Side-chain replacements in a nanobody against TonB

The target is the energy transducer TonB from an unclassified Rhodoferax, possibly a single domain of it.

Target sequence: MSAKGTTLPSSQADYLSNPPPPYPPLSLRLNEQGKVVVRVLIGKDGLALDGNIAQSSGFDRLDRAALKAVMAWRYVPGTVDGQARDMWFDVPVHFKPPR

Starting nanobody, numbered sequentially: QVQLQESGGGLVQPGGSLRLSCAASGFTVNDYNMRWYRQAPGEEREFVAFIRKGIDITNYADSVKGRFTISRDNGKNTLYLQMNSLKPEDTAVYFCVAILSGSTYSWGQGTQVTVSS

Structure prediction before any mutation:
């Protein structure tokens, strides 16, 4: 009863242990890189109910890797007035080649 | 009309295995995100397993991870839950669920699983 307003979901809490997607090996060889935004419906239980590509990297292989990772992640659910609610949340994923 | 019918429940000894089936009619299983839930007497429904529409992205409750496997057979339009290494705390009614749009769910009738020596 003490929370106020809306809080958004989060994938960033340390205890969640959300691994970044593996860089697809063929994408490394083809020099594919970029940003994917995955739009996910985060359930009250902290798990994804649905997920779609909201912003493509331009490369299907990167997009699928991001979607797979984000759909399997654990989340802090969003809240409205301190009550956990199913909530859409955009998750950016960056694929940058290693140095 | 979307309908889900679970089967395959029963009595099994601890350490045993069961495979639950969820036959779907009125829709194609592969077109929807699917979950299994369970409910023990006096408890709230509890998430068990998830499989994404289209591609086999799965997720599991920590209590069943490594023991249970969700899958689907598109040829039979059926969702499965393979349950291995069953424990007494797995005793519950198991429900198949389709996530239709947003947070709109279609639930099956449930099938009883009892793990007892």

All structures here are computed, and every effect on binding is inferred from them rather than measured.

With framework-adjacent CDR2 residue phenylalanine 50 changed to tyrosine, the binder is predicted to grip the target worse. Phe50 rests against target Leu49 and Met71, while the mutant has no reliable docked structure. The added hydroxyl is probably hard to accommodate between these nonpolar side chains.

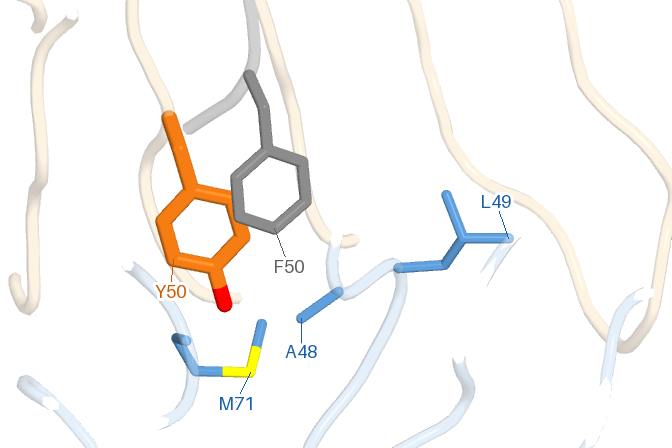
Binder phenylalanine 50 (gray) to tyrosine (orange), with target Ala48, Leu49 and Met71 (blue). Throughout, dashed lines are the polar contacts of just the one model drawn; the text goes by what most predictions agree on, which may be fewer bonds.

Computed affinity following asparagine 33 to threonine in CDR1 and tyrosine 105 to asparagine in CDR3 turns out lower. Asn33 hydrogen-bonds to target Asp50 and the Leu49 backbone, and Tyr105 lies against Leu49. Both replacements thus alter contacts with one target strand, but the mutant cannot be placed confidently, and their effects cannot be separated.

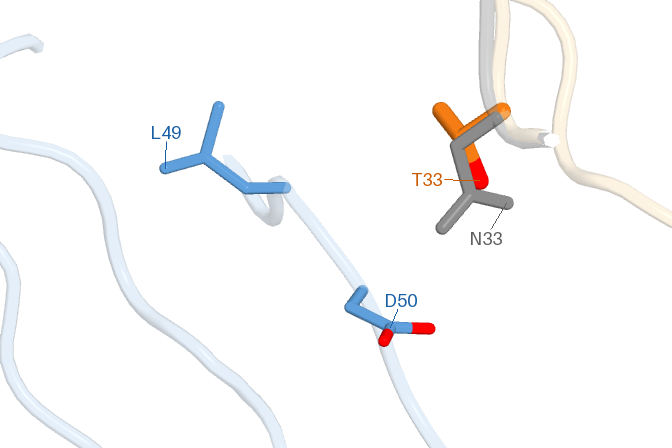
Asparagine 33 to threonine, overlaid on the earlier pose, with target Leu49 and Asp50.

When introduced together, arginine 35 to lysine, threonine 58 to valine, glycine 102 to arginine and serine 103 to tyrosine greatly impair predicted binding. No dependable pose emerges. Binder Arg35 forms a salt bridge with target Asp45, hydrogen-bonds to the Ala48 backbone and touches Leu49. Lysine keeps the charge but may be unable to do all three jobs. The binder also loses the Ser103 hydroxyl, at a position that bonds to target Asp86.

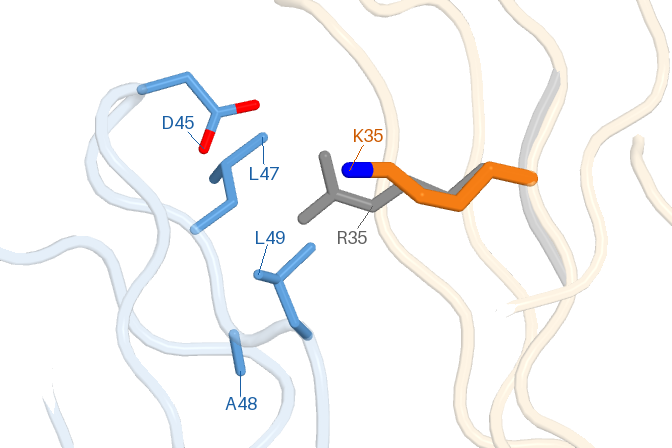
Arginine 35 to lysine, overlaid on the earlier pose, with target Asp45, Ala48 and Leu49.

Predicted affinity for the mutant combining arginine 52 to tryptophan, isoleucine 57 to glycine, glycine 102 to tyrosine and tyrosine 105 to phenylalanine goes down sharply. In CDR2, Arg52 bonds to the target's Gly51 backbone and touches Leu67, while Ile57 covers Leu67, Lys68 and Met71 on the target helix. Glycine offers no such cover, which may contribute, although the mutant's placement is uncertain.

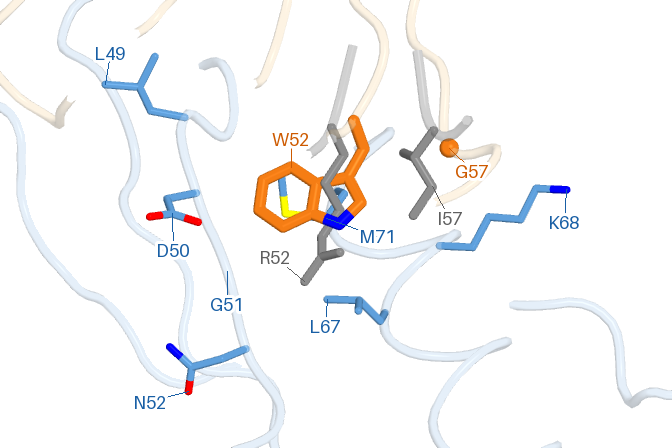
Arginine 52 to tryptophan and isoleucine 57 to glycine, with target Gly51, Leu67, Lys68 and Met71.

With asparagine 33 to histidine, arginine 35 to aspartate, lysine 53 to arginine and tyrosine 105 to asparagine, the binder is expected to hold the target far worse. No convincing complex forms. Charge repulsion is one plausible cause, since aspartate puts a negative charge where Arg35 paired with target Asp45.

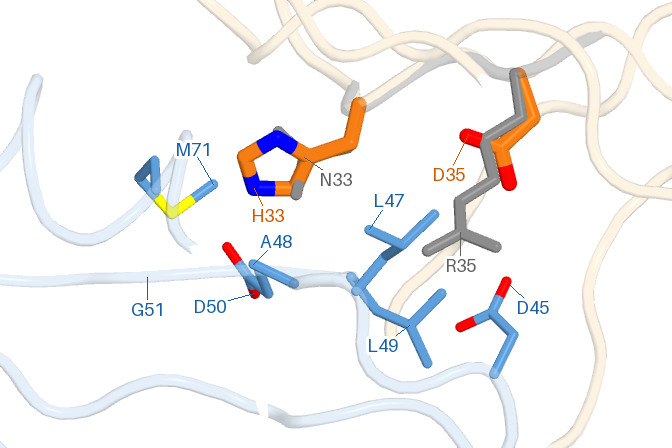
Arginine 35 to aspartate and asparagine 33 to histidine, overlaid on the earlier pose, with target Asp45, Leu49 and Asp50.

Modelled affinity following phenylalanine 50 to tyrosine, arginine 52 to tyrosine, glycine 102 to tyrosine and tyrosine 105 to tryptophan turns out much lower. The first replacement was unfavorable alone, and the others add large rings at positions near target Leu67, Leu41 and Leu49. Crowding is possible, but there is no trustworthy pose to check.

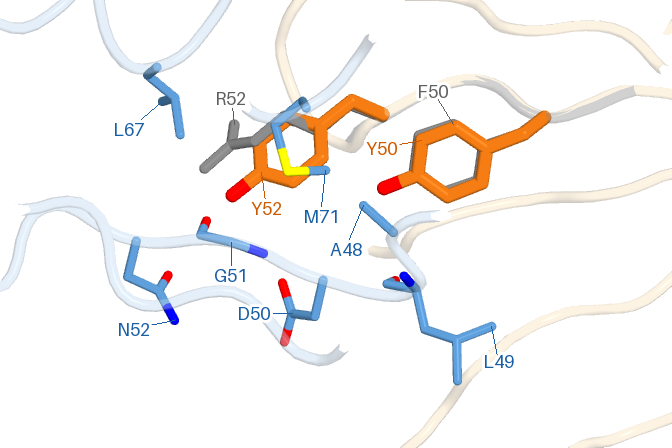
Arginine 52 and phenylalanine 50 to tyrosine, overlaid on the earlier pose, with target Leu49, Gly51, Leu67 and Met71.

When introduced into the starting binder, arginine 52 to leucine and glycine 102 to proline improve predicted binding. Leu52 gives up the hydrogen bond to target Gly51 but fits against Asp50, Leu67 and Met71, a largely nonpolar surface suited to leucine. Pro102 leans on target Leu41, which glycine only grazed, and the binder's Ser103 backbone gains a bond to target Asp86. Either replacement could be responsible, and both enter the best design so far.

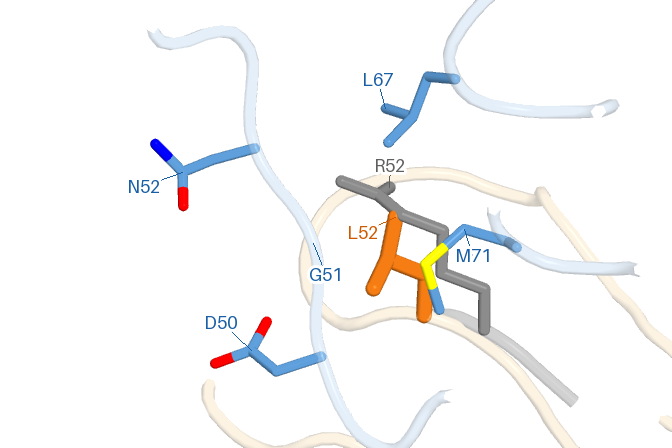
Arginine 52 to leucine, with target Asp50, Gly51, Leu67 and Met71.

Predicted affinity for the asparagine 33 to tyrosine, isoleucine 55 to leucine mutant drops steeply, and its docking is unreliable. Binder Ile55 only brushes target Arg64 and Leu67, whereas Asn33 is bonded closely to Leu49 and Asp50. A bulky ring at position 33 is therefore the likelier problem.

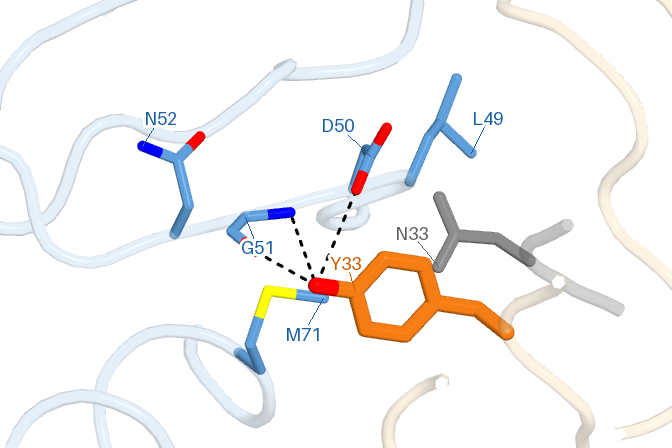
Asparagine 33 to tyrosine, with target Leu49 and Asp50.

With asparagine 33 to serine alone, the modelled binder grips the target better. Serine loses the bond to the target's Leu49 backbone but keeps the one to Asp50. Its smaller size seems to let its neighbors settle closer: binder Arg35, Leu52 and Lys53 gain packing against target Leu49, Gly51 and Asp50, respectively. Ser33 joins the best design so far.

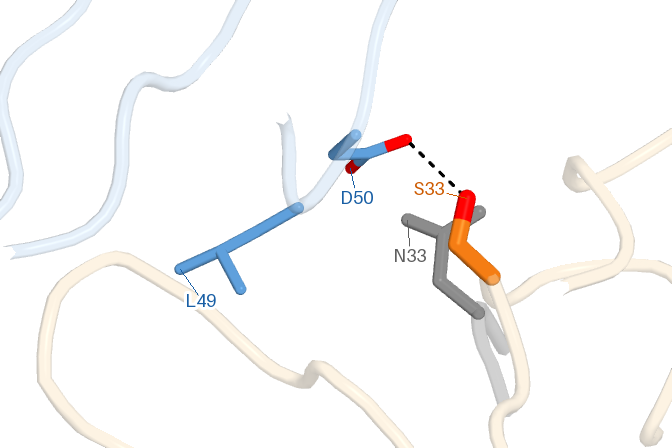
Asparagine 33 to serine, with target Leu49 and Asp50.

Computed affinity following phenylalanine 50 to leucine, leucine 52 to isoleucine, lysine 53 to arginine and isoleucine 55 to valine turns out lower. Leu50 still meets target Met71, and Arg53 keeps a salt bridge to Asp50 while adding a bond to Asn52. However, Ile52 loses target Asp50 and Gly51, Val55 loses Arg64, and binder Ile99 leaves Leu49. Together, these conservative replacements appear to loosen the fit.

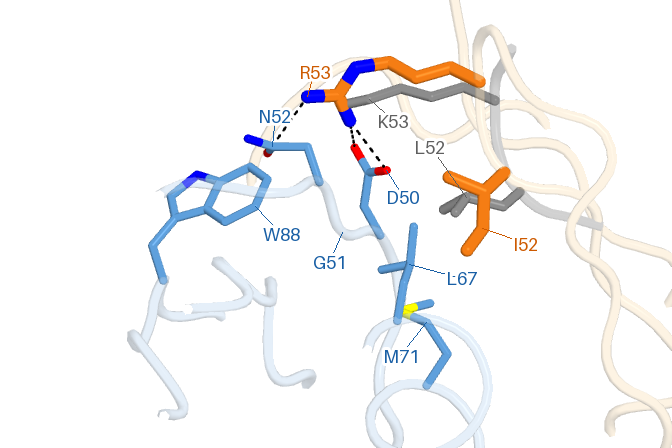
Leucine 52 to isoleucine and lysine 53 to arginine, with target Asp50, Gly51, Asn52 and Leu67.

When introduced together, aspartate 56 to glutamate and tyrosine 105 to leucine weaken predicted binding. Position 56 makes no lasting contact either way. Tyr105 touches target Leu49 and now bonds to Asp86, while leucine does neither. Binder Ser33, Leu52 and Lys53 also lose packing on target Asp50, which a new bond from Lys53 to the Gly51 backbone apparently cannot offset.

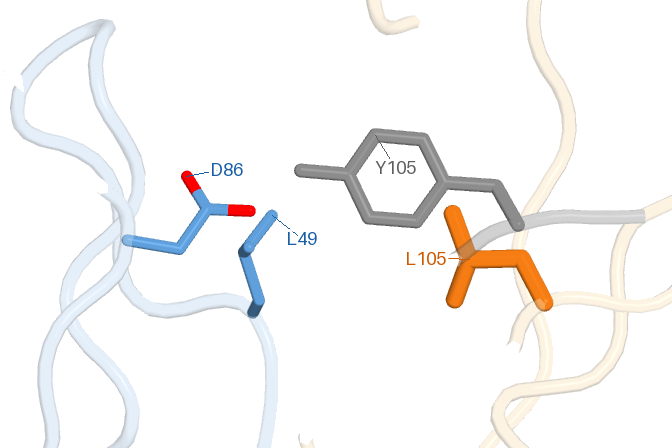
Tyrosine 105 to leucine, with target Leu49 and Asp86.

Predicted affinity for the lysine 53 to histidine, isoleucine 57 to tyrosine mutant falls a long way. His53 bonds to target Gly51 and Asn52 but forfeits the Asp50 salt bridge. Tyr57 reaches along the helix to Met71 and Ala72, leaving Leu67 and Lys68. Other binder contacts with target Asp50 and Leu41 also disappear, so the new hydrogen bonds seem a poor exchange.

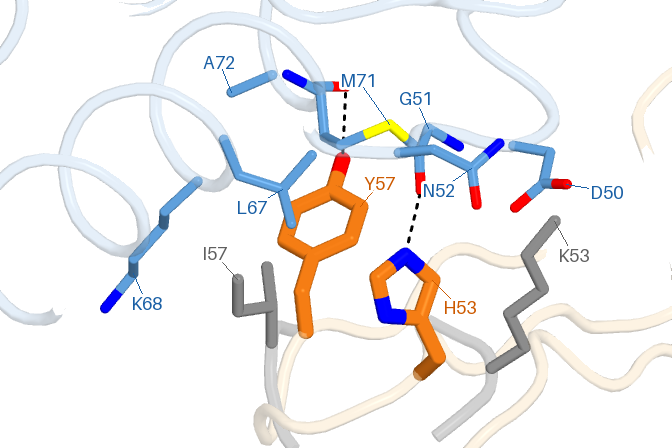
Lysine 53 to histidine and isoleucine 57 to tyrosine, with target Asp50, Asn52, Leu67 and Met71.

With tyrosine 32 to arginine and serine 33 to proline, the binder is predicted to grip about as well as before. Neither residue at position 32 engages the target steadily. Pro33 cannot donate serine's hydrogen bond, but it nestles against target Leu49 and Asp50, suggesting that compactness matters more here. The pair is not retained.

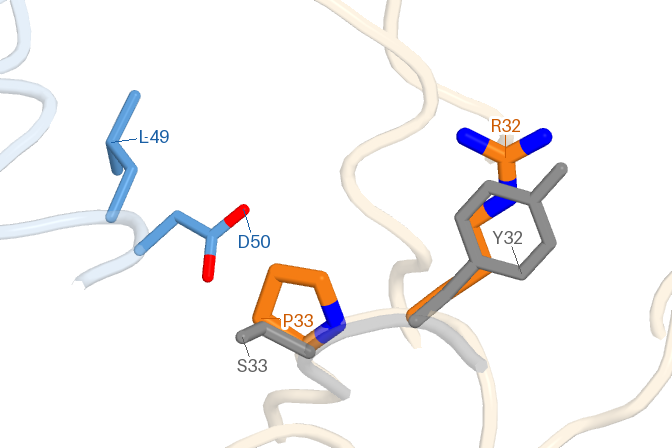
Serine 33 to proline and tyrosine 32 to arginine, with target Leu49 and Asp50.

Expected affinity following isoleucine 57 to asparagine and isoleucine 99 to tryptophan turns out far lower, with no credible pose. Asparagine is a polar substitute for the side chain covering target Leu67 and Lys68. Tryptophan may be too large where CDR3's Ile99 meets target Leu49. Either could be at fault.

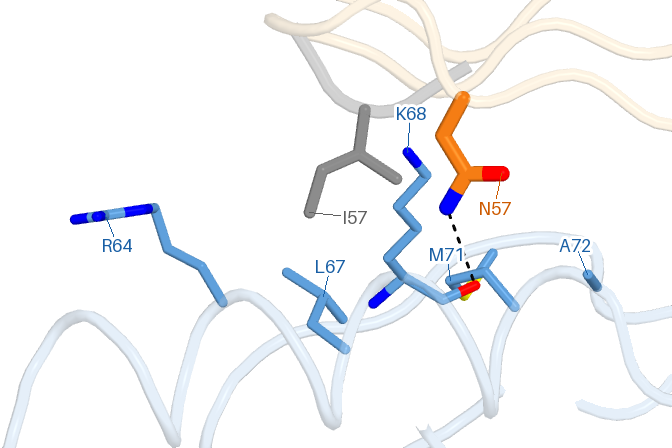
Isoleucine 57 to asparagine, with target Leu67, Lys68 and Met71.

When introduced alone, proline 102 to tyrosine impairs predicted binding. The tyrosine lies against target Trp88 instead of Leu41, and binder Ser33 and Lys53 lose packing on target Asp50. The larger ring may shift the binder enough to disturb contacts elsewhere.

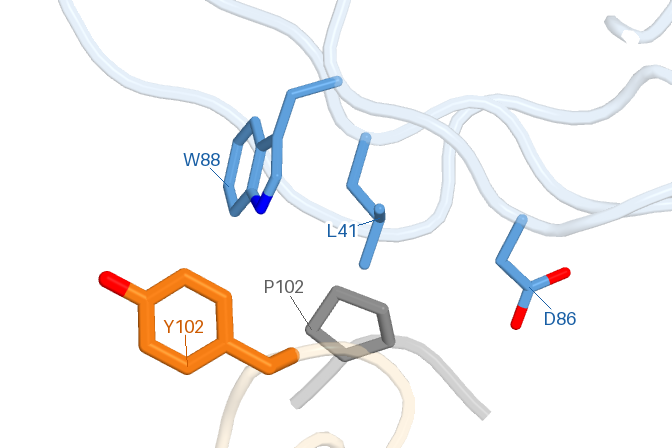
Proline 102 to tyrosine, with target Leu41, Asp86 and Trp88.

Predicted affinity for the tyrosine 105 to isoleucine mutant goes down. Isoleucine keeps neither of tyrosine's contacts, with target Leu49 and Asp86. Binder Ile99 also slips off Leu49, and Ser33 packs less against target Asp50, so the disturbance extends beyond the replaced residue.

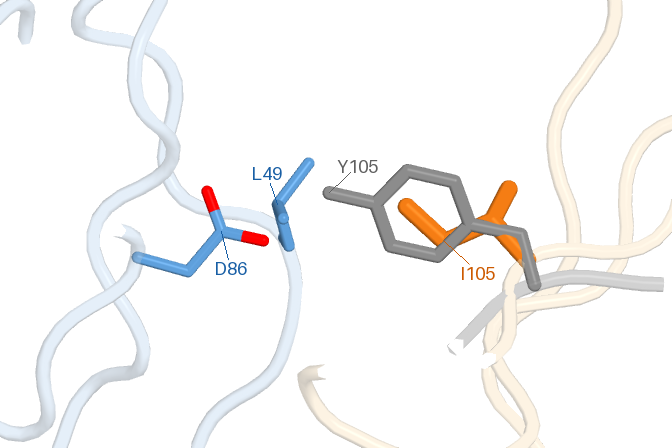
Tyrosine 105 to isoleucine, with target Leu49 and Asp86.

With valine 29 to isoleucine, isoleucine 55 to leucine, serine 101 to glycine and serine 103 to glycine, the binder is predicted to hold the target better. Position 29 stays clear of the target, and Leu55 only skims Arg64 and Leu67. Gly101 lightly touches target Leu41 and Asp86, Gly103 preserves the backbone bond to Asp86, and Pro102 gains contact with it. The glycines may help CDR3 settle, though no replacement is tested alone. All four enter the best design so far.

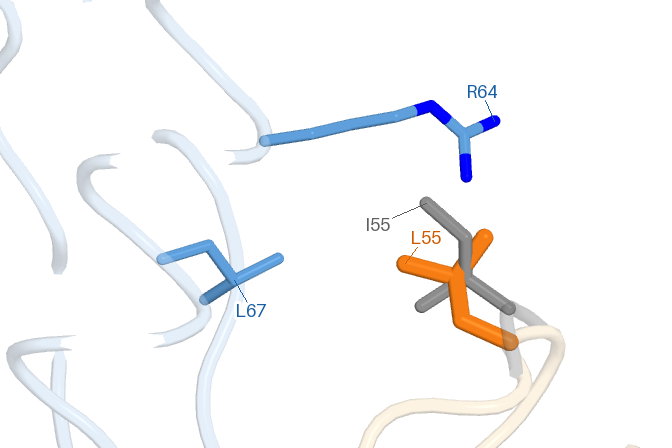
Isoleucine 55 to leucine, with target Arg64 and Leu67.

Computed affinity following tyrosine 105 to alanine turns out essentially unchanged, and tyrosine stays. Alanine loses the contacts with target Leu49 and Asp86, just as leucine and isoleucine did, so those lost contacts do not explain the differing outcomes. Branched side chains may disturb their neighbors, or the altered CDR3 may depend less on tyrosine.

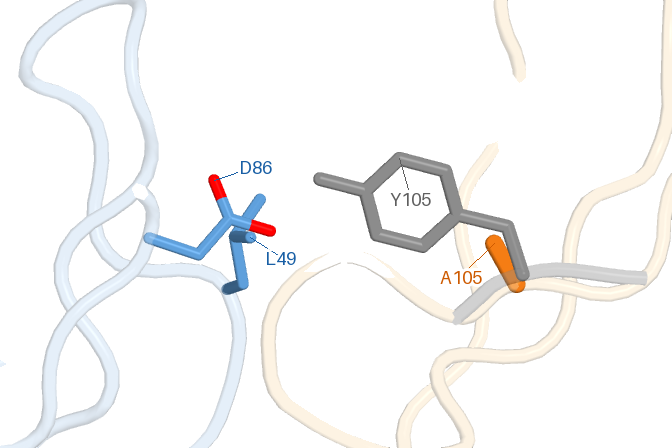
Tyrosine 105 to alanine, with target Leu49 and Asp86.

The best design overall carries Ile29, Ser33, Leu52, Leu55, Gly101, Pro102 and Gly103. Its interface is modelled with confidence, and its predicted binding is far better than that of the starting nanobody.

Final sequence: QVQLQESGGGLVQPGGSLRLSCAASGFTINDYSMRWYRQAPGEEREFVAFILKGLDITNYADSVKGRFTISRDNGKNTLYLQMNSLKPEDTAVYFCVAILGPGTYSWGQGTQVTVSS

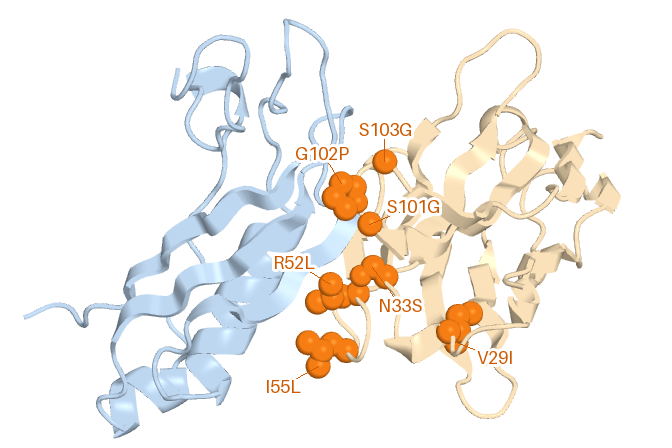
The final complex, with the target pale blue, the binder pale orange and the replaced side chains as orange spheres.

The predictions favor a binder that fits closely around the target's Leu49 to Gly51 strand and the nearby helix. Nonpolar binder residues Phe50, Leu52, Ile57 and Ile99 cover target Leu49, Leu67 and Met71, while Phe47 meets target Leu47. Positive side chains at binder positions 35 and 53 pair with target Asp45 and Asp50, and position 33 does best with a compact serine or proline. In CDR3, the favored arrangement is proline at 102 against target Leu41, flanked by glycines, with a backbone bond from 103 to Asp86. Position 105 accepts tyrosine or, in the final design, alanine.

The predictions disfavor tyrosine at binder positions 50 and 102 and isoleucine at 105. More tentatively, since these replacements came in combination, they argue against large rings at 33, 52 and 99, giving up Arg35 or Ile57, and losing the positive charge at 53.